The most distinctive residue of this site is a glutamate on a target helix, a negative charge that the starting binder met with both an aromatic ring and an arginine. The target is the AMP-binding protein of Paraburkholderia sediminicola, possibly one domain of it, and the binder is a nanobody. Structures and binding effects alike, however plausible, are computed predictions, not measurements.

Target sequence: RVALPFEPVTVSIEAQARVRPDAIAVCCEGESLTYAQLDAWSNRIAHRLVALGVQRDERVGVSLERSCALAAALLGVLKAGGAYVPLDPSYPAGRLSAMIADAGVQRVVLQEPDPVFDGCEPV

Starting nanobody sequence: EVQLVESGGGLVQTGGSLRLSCTASGSIFNFFLMGWYRQVPGTQYELVAGISRDGSTDYEDSVKGRFTISRDNAKNTLYLQMNSLKPEDTGMYYCAGYSSSLRSTSWGQGTQVTVSS

Computed backbone of the complex, before any changes:
């Protein structure tokens, strides 16, 4: 049996950004990010979350459409020590509200304002 | 457990310079991200300048070209060189970093920067 790796995905992506900065890390519907771009964008999100006081393992909602921005946001939450909760904006508001309450989400990474998240701090 | 200690704050006149230092205690370098933050009175902290483990930097727009973040890993010290200071740069400046090995964010206690007109 091979031992499971102990390295977080954030560390693995950081290493790829150092070794292959110009290689494509993520593609989504006609857009792409290199490892350098993904690393930089996710770092900016992580710095913002640190400024907001995100706690270790705090559930941070991510309500973005499928995109390169989504990948950067998920990685940014992990880099800040949080735990992301995907909140697909296409879901009905009642379902999103239930997911927010069940997971205890207080902060949400948003692309645009949405009343379903009025009780959460926008990132 | 890593503690961060800031120093180098003080009173300077407009146009002056300060160099802030942030020394990490008792650990091997494991910070994935580090940065300098300042607190806008009555609000949350805002990033002034950030640096990743690989040296990539981020700056708030209002400080670009005036402030420089750097890190000396051998000394476990993060620096912020602040040039061309303006009164609006006045505030409490905090060093913070995320350590992947501790899976936690560490914050310093802050150092006051006051820029007089």
């Amino acid at each position: 049996r091979v031992a499971l790796p102990f390295e977080p995905v954030t560390v693995s992506i950081e290493a790829q950004a150092r070794v292959r900065p110009d290689a494509i890390a993520v593609c989504c519907e006609g857009e792409s990010l290199t490892y350098a771009q993904l690393d930089a964008w996710s770092n900016r999100i992580a710095h913002r979350l640190v400024a907001l006081g995100v706690q270790r393992d705090e559930r941070v909602g991510v309500s973005l459409e499928r995109s390169c921005a989504l990948a950067a946001a998920l990685l940014g939450v992990l880099k800040a020590g949080g735990a992301y909760v995907p909140l697909d904006p296409s879901y009905p508001a009642g379902r999103l509200s239930a997911m927010i309450a069940d997971a205890g989400v207080q902060r949400v990474v948003l692309q645009e304002p949405d009343p379903v998240f009025d009780g959460c701090e926008p990132v | 457990e890593v503690q961060l200690v800031e120093s180098g704050g003080g009173l300077v006149q407009t146009g002056g310079s300060l160099r802030l230092s942030c020394t990490a205690s008792g650990s091997i370098f494991n910070f994935f991200l580090m940065g300098w933050y300042r607190q806008v009175p009555g609000t949350q902290y805002e990033l002034v300048a950030g640096i990743s483990r690989d040296g990539s930097t981020d700056y708030e727009d209002s400080v670009k070209g005036r402030f420089t973040i750097s890190r000396d890993n051998a000394k476990n010290t993060l620096y912020l060189q602040m040039n061309s200071l303006k009164p609006e740069d006045t505030g409490m400046y905090y060093c913070a970093g995320y350590s992947s090995s501790l899976r936690s964010t560490s914050w310093g206690q802050g150092t006051q920067v006051t820029v007089s007109s």

Numbering runs sequentially along each chain. The glutamate is the target's E14. In the starting model, the binder's F32, in CDR1, lay against the target's T10, E14 and K79, while R53, in CDR2, formed a salt bridge with E14. Next to F32, L33 sat against the target's N43 and H47. D54, also in CDR2, lay close to the target's D39, two like charges, and D58 rested on R44. In CDR3, Y98 covered K79, A80 and G81, and R103 paired with D57 although R56, another positive charge, was nearby. The framework contributed too: Y37 hydrogen-bonded to H47, Q44 hydrogen-bonded to E121, and Y45, L47 and W107 added nonpolar contact. This was the first parent sequence.

### Design 1: F32D + D58N + R103G

F32D, D58N and R103G together were predicted to impair binding strongly. In the parent sequence, F32 touched T10, E14 and K79 of the target, D58 lay on R44, and R103 held a salt bridge with D57. The model gave no reliable placement for the edited binder, so no new contacts can be read. A likely reason is charge: D32 would put a negative group where a ring had met E14, while N58 and G103 gave up charges of their own. The three edits cannot be separated. The parent sequence stayed as it was.

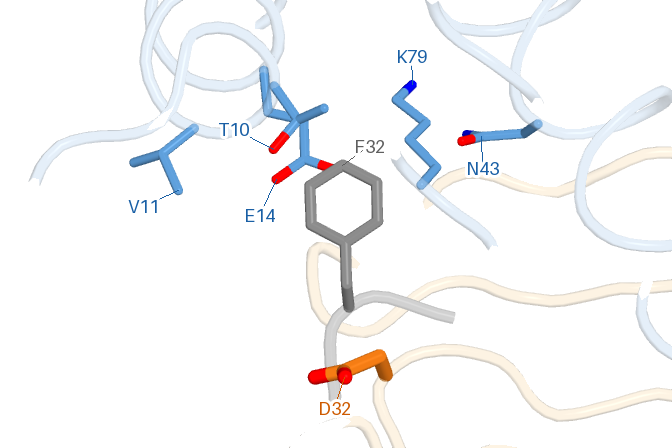
F32D in close-up, with the old side chain in gray, the new one in orange and the target's T10, V11, E14, N43 and K79 in blue. The close-ups each come from a single predicted structure, whose polar contacts are dashed; the discussion ignores those that don't recur across predictions.

### Design 2: S101A

S101A, a single edit in CDR3, was predicted to leave binding about unchanged. The serine had no steady contact with the target, and neither did the alanine. The edit removed a small polar group that was not being used at the interface, which probably explains the flat result. The parent sequence was kept.

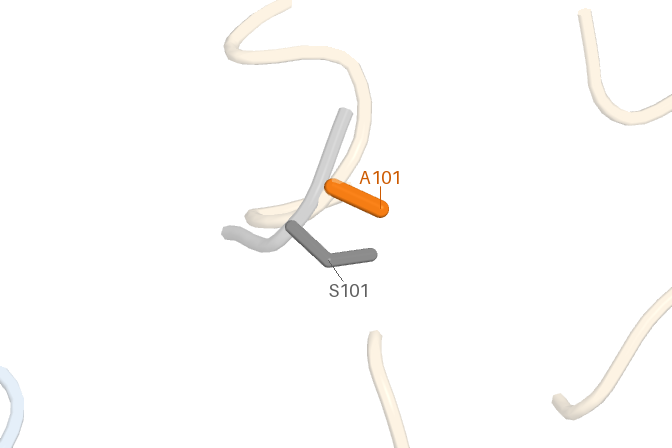
S101A in close-up, with no target residue near enough to be drawn.

### Design 3: L33F + G50E + S100A

L33F, G50E and S100A were computed to be strongly unfavorable as a set. L33 had lain against the target's N43 and H47, G50 in CDR2 had only a light touch on H47, and S100 in CDR3 grazed V11. Again the model settled on no dependable pose. One possible reason is that E50 brought both bulk and charge to a spot where glycine had offered neither, but F33 and A100 changed at the same time, so the blame stays shared. The parent sequence did not change.

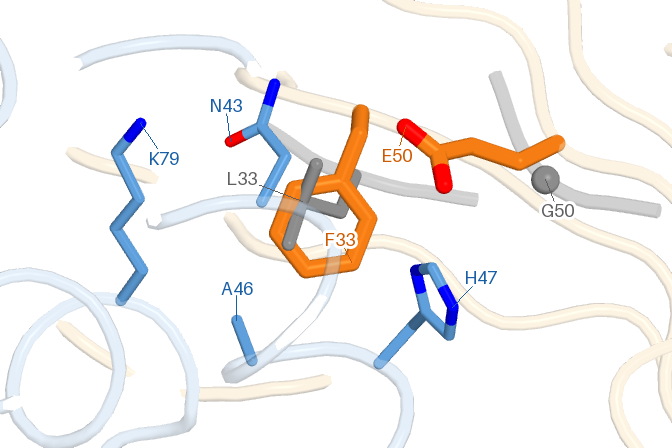
L33F and G50E in close-up, with the target's N43, A46, H47 and K79.

### Design 4: L33D + G50F + Y98W

With L33D, G50F and Y98W, binding was predicted to stay about level. The binder shifted on the target. D33 lost the leucine's contacts with N43 and H47 and came close to E14, another negative charge. F50 now lay against H47, and W98 exchanged K79 and G81 for H47 and V50 while keeping A80. F32 lost its contacts with T10, E14 and K79, as S100 gained a hydrogen bond to T10 and contact with T10 and K79. The new aromatic contacts may have offset the losses. The original parent sequence still stood.

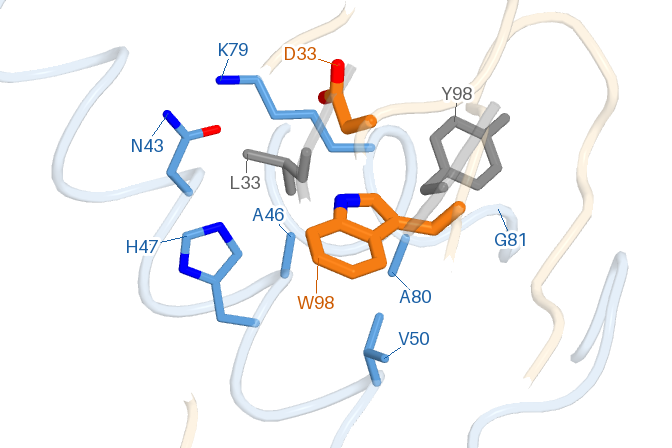
Y98W and L33D in close-up, with the target's N43, A46, H47, V50, K79, A80 and G81.

### Design 5: D54F

D54F, made alone in CDR2, was predicted to improve binding. The aspartate had sat near the target's D39, an unfavorable pairing of like charges. The phenylalanine instead lay against E14 and R18 on the target helix. The gain probably reflects both changes: a repulsion removed and a larger nonpolar surface brought into contact. As the only edit, D54F can take the credit within the model. It was carried forward, so the parent sequence now had F54.

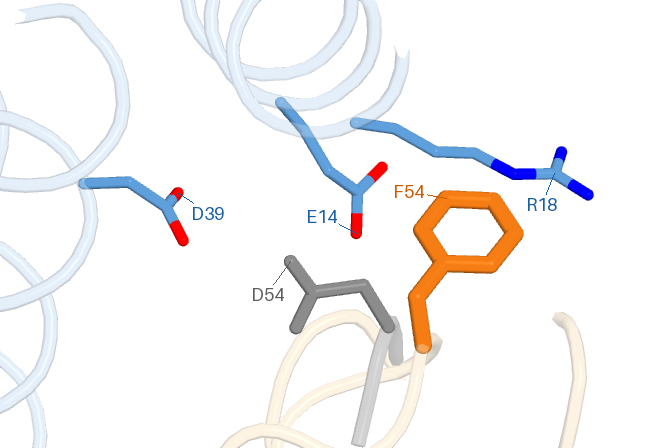
D54F in close-up, with the target's E14, R18 and D39.

### Design 6: L33T + F54L + R103V

L33T, F54L and R103V were computed to be unfavorable together. T33 kept only a light touch on H47, L54 still met R18 but no longer E14, and V103 lost the salt bridge with D57, merely grazing R56 and G81. The pose shifted as well: F32 and R53 both lost contact with E14, and R53 came near R18, a like charge. D58 gained a salt bridge with R44, and Y98 a hydrogen bond to N43. Smaller side chains and a lost charge pair plausibly outweighed those gains, though no single edit can be blamed. The parent sequence with F54 was retained.

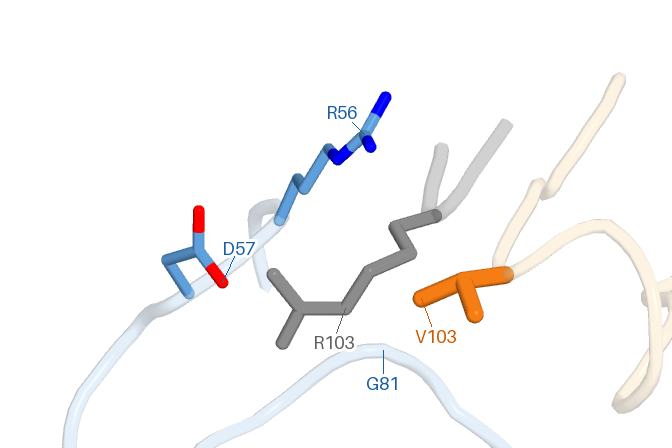
R103V in close-up, with the target's R56, D57 and G81.

### Design 7: L33I + S101A + L102S

The set L33I, S101A and L102S was predicted to improve binding. I33 kept the leucine's contacts with N43 and H47 and added A46. A101 had no steady target contact, as before, and S102 touched R56 only lightly, just as L102 had. The extra nonpolar contact at position 33 is a possible reason, but the edits came together. S101A had been neutral alone in the starting background, which leaves L33I and L102S unseparated. All three were carried forward, giving a parent sequence with I33, F54, A101 and S102.

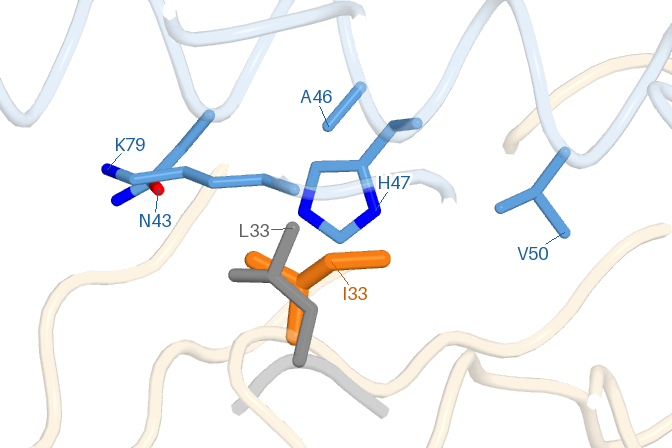
L33I in close-up, with the target's N43, A46, H47, V50 and K79.

### Design 8: S52W

S52W, a single edit in CDR2, was predicted to impair binding strongly. The serine had touched the target's N43 only lightly. With tryptophan there, the model found no trustworthy placement. The likely reason is size: a small side chain at the interface was replaced by the largest one. The parent sequence from design 7 remained.

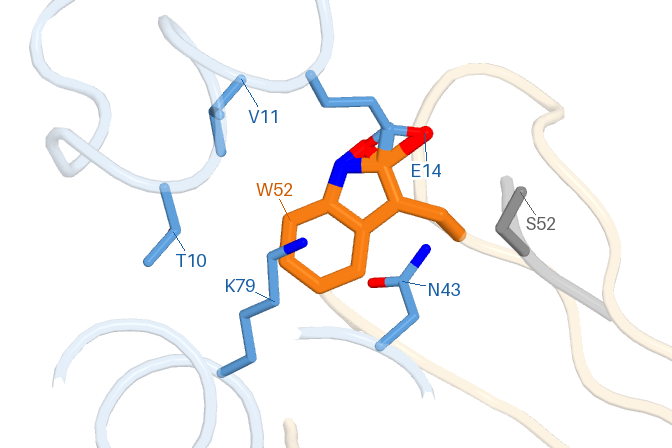
S52W in close-up, with the target's T10, V11, E14, N43 and K79.

### Design 9: R53T + D58Y + Y98S

R53T, D58Y and Y98S were computed to be unfavorable as a group. T53 still touched E14 and hydrogen-bonded to it, but the salt bridge was gone. Y58 stayed on R44. S98 lost contact with G81, kept A80 and hydrogen-bonded to the backbone of K79. Elsewhere, F32 lost T10, V11 and E14, while S100 gained a hydrogen bond to T10 and contact with T10 and L78. Replacing the arginine's charge with a neutral group probably weakened the pairing with E14, but the other edits may also have contributed. The parent sequence was unchanged.

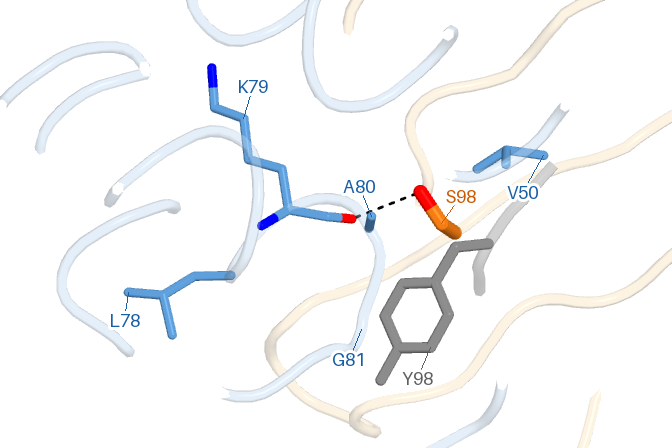
Y98S in close-up, with the target's V50, L78, K79, A80 and G81.

### Design 10: F32E + R53H + F54Y

F32E, R53H and F54Y were predicted to make little difference in combination. E32 hydrogen-bonded to T10 and kept contact with K79, but lost V11 and E14. H53 gave up the salt bridge with E14, though its backbone hydrogen-bonded to that residue and it also met V11. Y54 kept E14 and R18, reached V11 and A15, and formed a backbone hydrogen bond to E14. S52 and S56 gained hydrogen bonds to E14 and D39, while D58 lost R44 and I33 traded N43 for V50. The polar gains may have balanced the lost charge pair and ring contact. The parent sequence was not replaced.

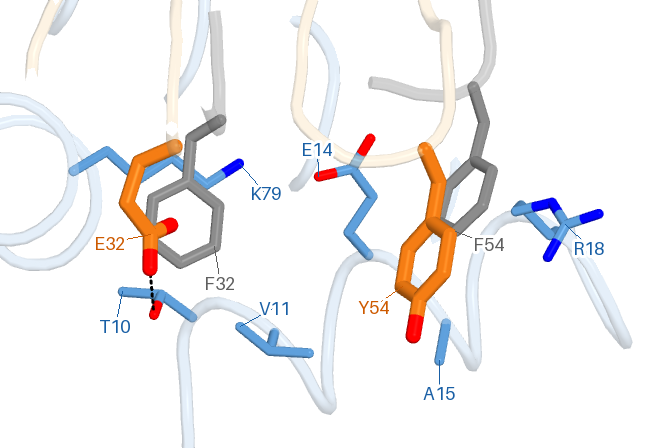
F32E and F54Y in close-up, with the target's T10, V11, E14, A15, R18 and K79.

### Design 11: I33F + Y98R + R103K

I33F, Y98R and R103K together were predicted to impair binding. F33 lost N43 but kept A46 and H47, and added V50 and K79. R98 stayed on A80 and hydrogen-bonded to the backbone of L78 and K79. K103 preserved the salt bridge with D57 but not the backbone hydrogen bond to R56. D58 gained a salt bridge with R44, while Y37 lost its hydrogen bond to the backbone of H47 and W107 lost A51. With contacts both won and lost, the list does not clearly explain the decline. The parent sequence stayed in place.

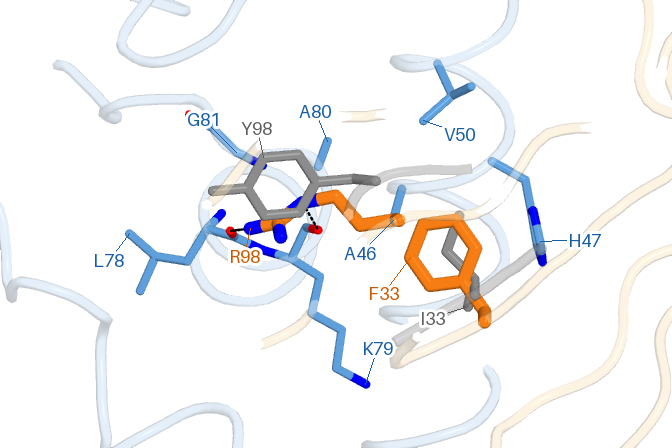
I33F and Y98R in close-up, with the target's A46, H47, V50, L78, K79, A80 and G81.

### Design 12: G55D

G55D, alone in CDR2, was computed to be neutral. Neither the glycine nor the aspartate had a steady contact with the target. A new charge that meets no partner and no opponent would be expected to matter little, which fits the result. The parent sequence was kept.

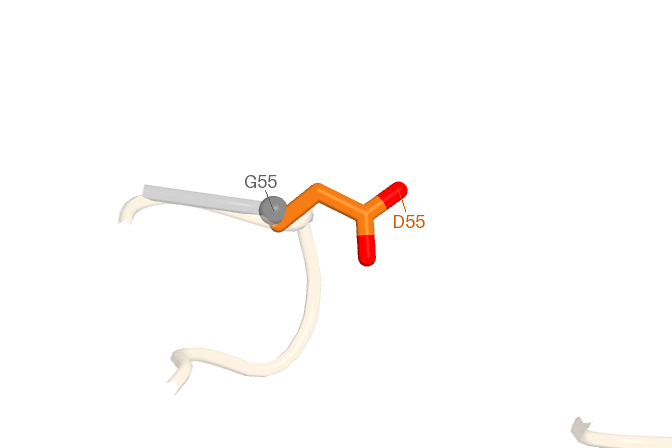
G55D in close-up, with no target residue near enough to be drawn.

### Design 13: F32Y + R53L + F54G

F32Y, R53L and F54G were predicted to impair binding as a set. Y32 kept V11 and met P8, but lost T10, E14 and K79. L53 only grazed E14, without the salt bridge, and G54 retained just a backbone hydrogen bond to E14, with no side chain to lie against R18. I33 lost N43 and D58 lost R44, while the backbone of S102 hydrogen-bonded to R56. The loss of charge at 53 and of bulk at 54 are likely causes, not separable here. The parent sequence held.

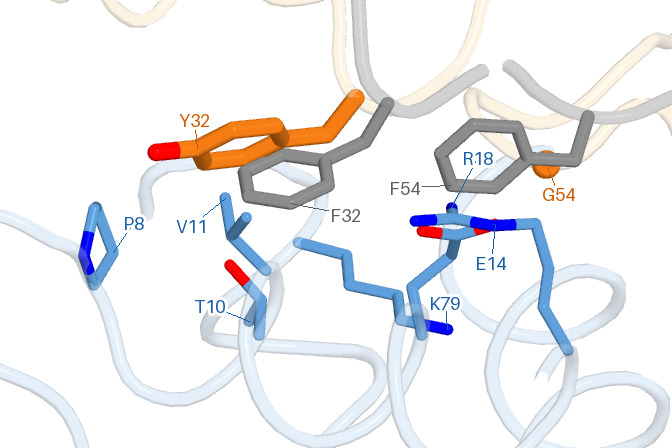
F32Y and F54G in close-up, with the target's P8, T10, V11, E14, R18 and K79.

### Design 14: I33V + F54W + Y98N

For I33V, F54W and Y98N, the predicted binding was about the same as the parent sequence's. V33 kept N43 and H47 but lost A46. W54 met E14 and R18 just as F54 had. N98 lost G81, kept A80 and hydrogen-bonded to its backbone, while R103 lost its backbone hydrogen bond to R56. The similar nonpolar character at 33 and the aromatic ring kept at 54 may account for the small effect. Nothing was carried forward.

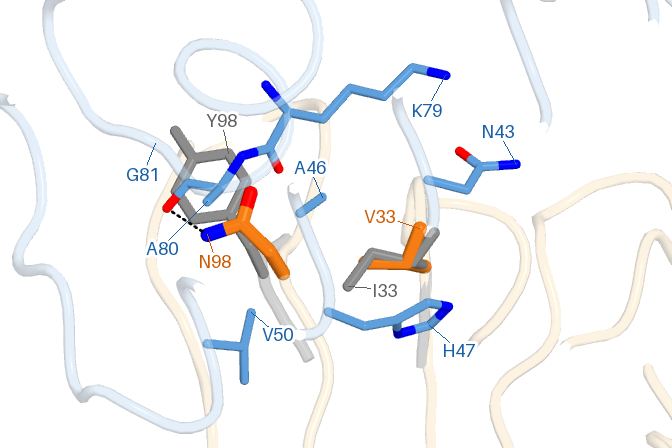
I33V and Y98N in close-up, with the target's N43, A46, H47, V50, K79, A80 and G81.

### Design 15: I33M

I33M, made alone, was computed to be strongly unfavorable. M33 kept N43 but lost A46 and H47. Nearby, F32 lost its contacts with T10, V11 and E14. There were gains too: D58 formed a salt bridge with R44, and Y98 touched A46 and hydrogen-bonded to H47. The lost nonpolar contact probably contributed, but the contacts do not fully account for so large a drop. The parent sequence kept I33.

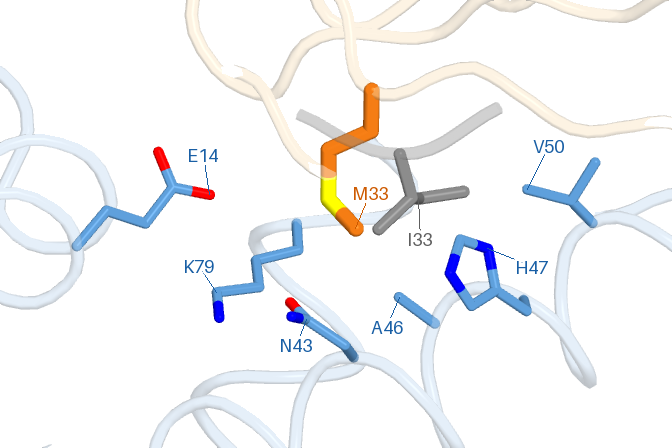
I33M in close-up, with the target's E14, N43, A46, H47, V50 and K79.

### Design 16: F32W + I33P + G50R

F32W, I33P and G50R were predicted to impair binding strongly in combination. F32 had covered T10, V11, E14 and K79, I33 had met N43, A46 and H47, and G50 had lightly touched H47. No credible pose emerged for the edited binder. R50 put size and charge where there had been neither, a possible cause, but W32 and P33 changed the neighboring loop at the same time. The parent sequence carried on.

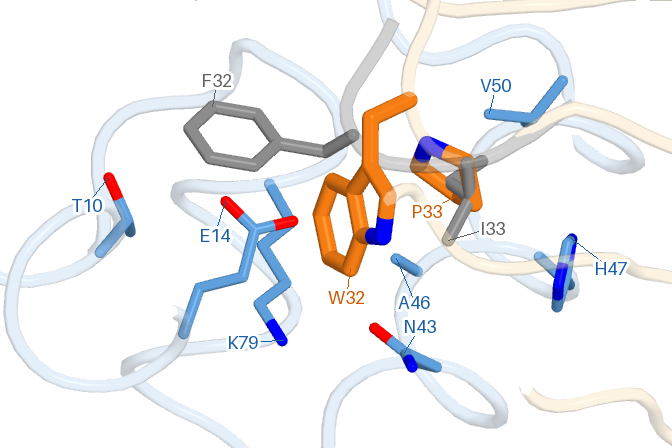
F32W and I33P, laid onto the earlier design's pose, with the target's T10, E14, N43, A46, H47, V50 and K79.

### Design 17: F32M + I51Q + A96Y

F32M, I51Q and A96Y were computed to be strongly unfavorable together. M32 had no steady contact with the target, whereas F32 had touched four of its residues. Q51 still brushed H47, as I51 had. Y96 gained a hydrogen bond to H47 and contact with H47 and V50, but I33 lost N43 and R103 lost its backbone hydrogen bond to R56. Losing the aromatic contact at 32 may have cost more than Y96 returned. The parent sequence was not altered.

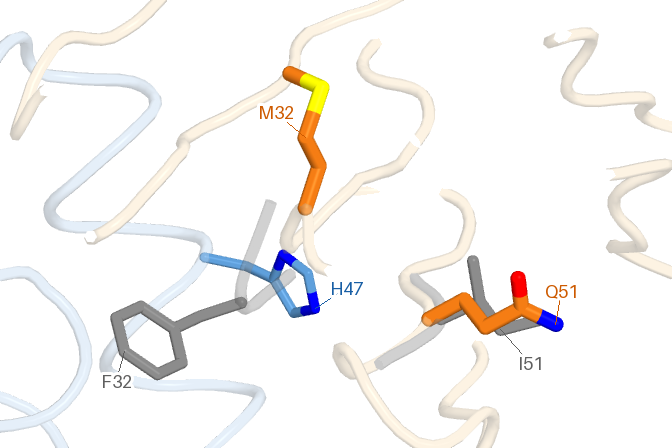
F32M and I51Q, with the old binder laid onto the new pose, and the target's H47.

### Design 18: N30R + Y98I + S100L

N30R, Y98I and S100L were predicted to improve binding as a set. R30, like N30, had no steady target contact. I98 left A80 and G81 for V50. L100 met T10, V11, E14 and K79, where S100 had had no steady contact. The pose shifted, and F32 lost T10, V11 and E14, so L100 took over much of its patch. D58 gained a salt bridge with R44, and R103 a hydrogen bond to the backbone of G81. The added nonpolar surface at 100 is a likely contributor, though Y98I changed alongside it. All three edits were carried forward.

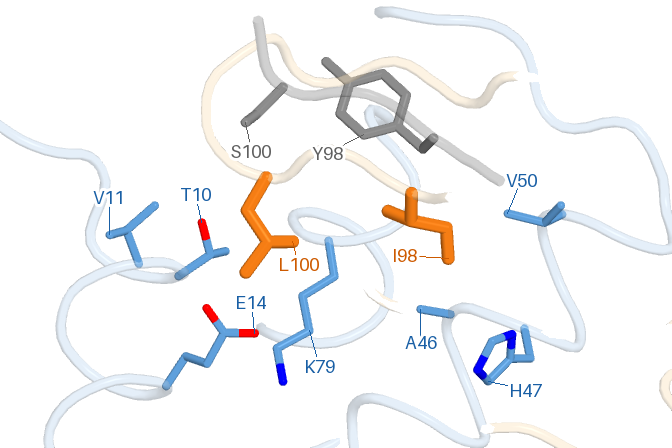
Y98I and S100L in close-up, with the target's T10, V11, E14, A46, H47, V50 and K79.

### The final design

This last parent sequence was the best overall, and it was computed to be far more favorable than the starting nanobody. It differed from the start by N30R, L33I, D54F, Y98I, S100L, S101A and L102S.

Final nanobody sequence: EVQLVESGGGLVQTGGSLRLSCTASGSIFRFFIMGWYRQVPGTQYELVAGISRFGSTDYEDSVKGRFTISRDNAKNTLYLQMNSLKPEDTGMYYCAGISLASRSTSWGQGTQVTVSS

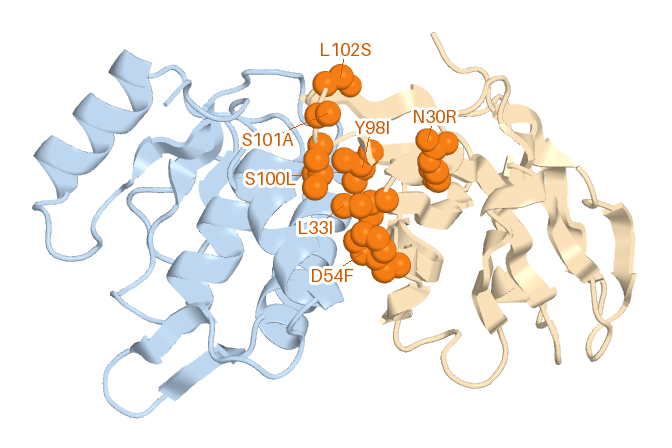
The whole final complex, with the target in pale blue, the binder in pale orange and the side chains that differ from the start as orange spheres.

### What this target wants from a binder

The predictions favored a positive charge at 53 to pair with E14, beside a large aromatic at 54 lying against E14 and R18. D54F was the clearest gain because it was tested alone. Tyrosine and tryptophan at 54 appeared in neutral sets, leucine and glycine in worse ones. At 53, threonine and leucine also came in worse sets, while histidine came in a neutral one.

In CDR3, a nonpolar side chain at 100 was favored for the patch formed by T10, V11, E14 and K79, with isoleucine at 98 against V50, though these two arrived together. Arginine at 103 suited D57. Losing that charge occurred only in worse sets, but lysine kept the salt bridge and its set still fared worse. Aspartate at 58 could pair with R44.

Position 33 favored isoleucine, and methionine there was strongly unfavorable on its own. Valine was tolerated within a neutral set. Yet I33 was not among the final design's steady contacts, so its role there is less certain. The framework residues Y37, Q44, Y45, L47 and W107 supported the interface throughout and were never varied.

The predictions advised against tryptophan at 52 and, less certainly, against charged side chains at 50, where phenylalanine had been tolerated in a neutral set. Positions 55 and 101 made no steady contact, and their single edits changed little.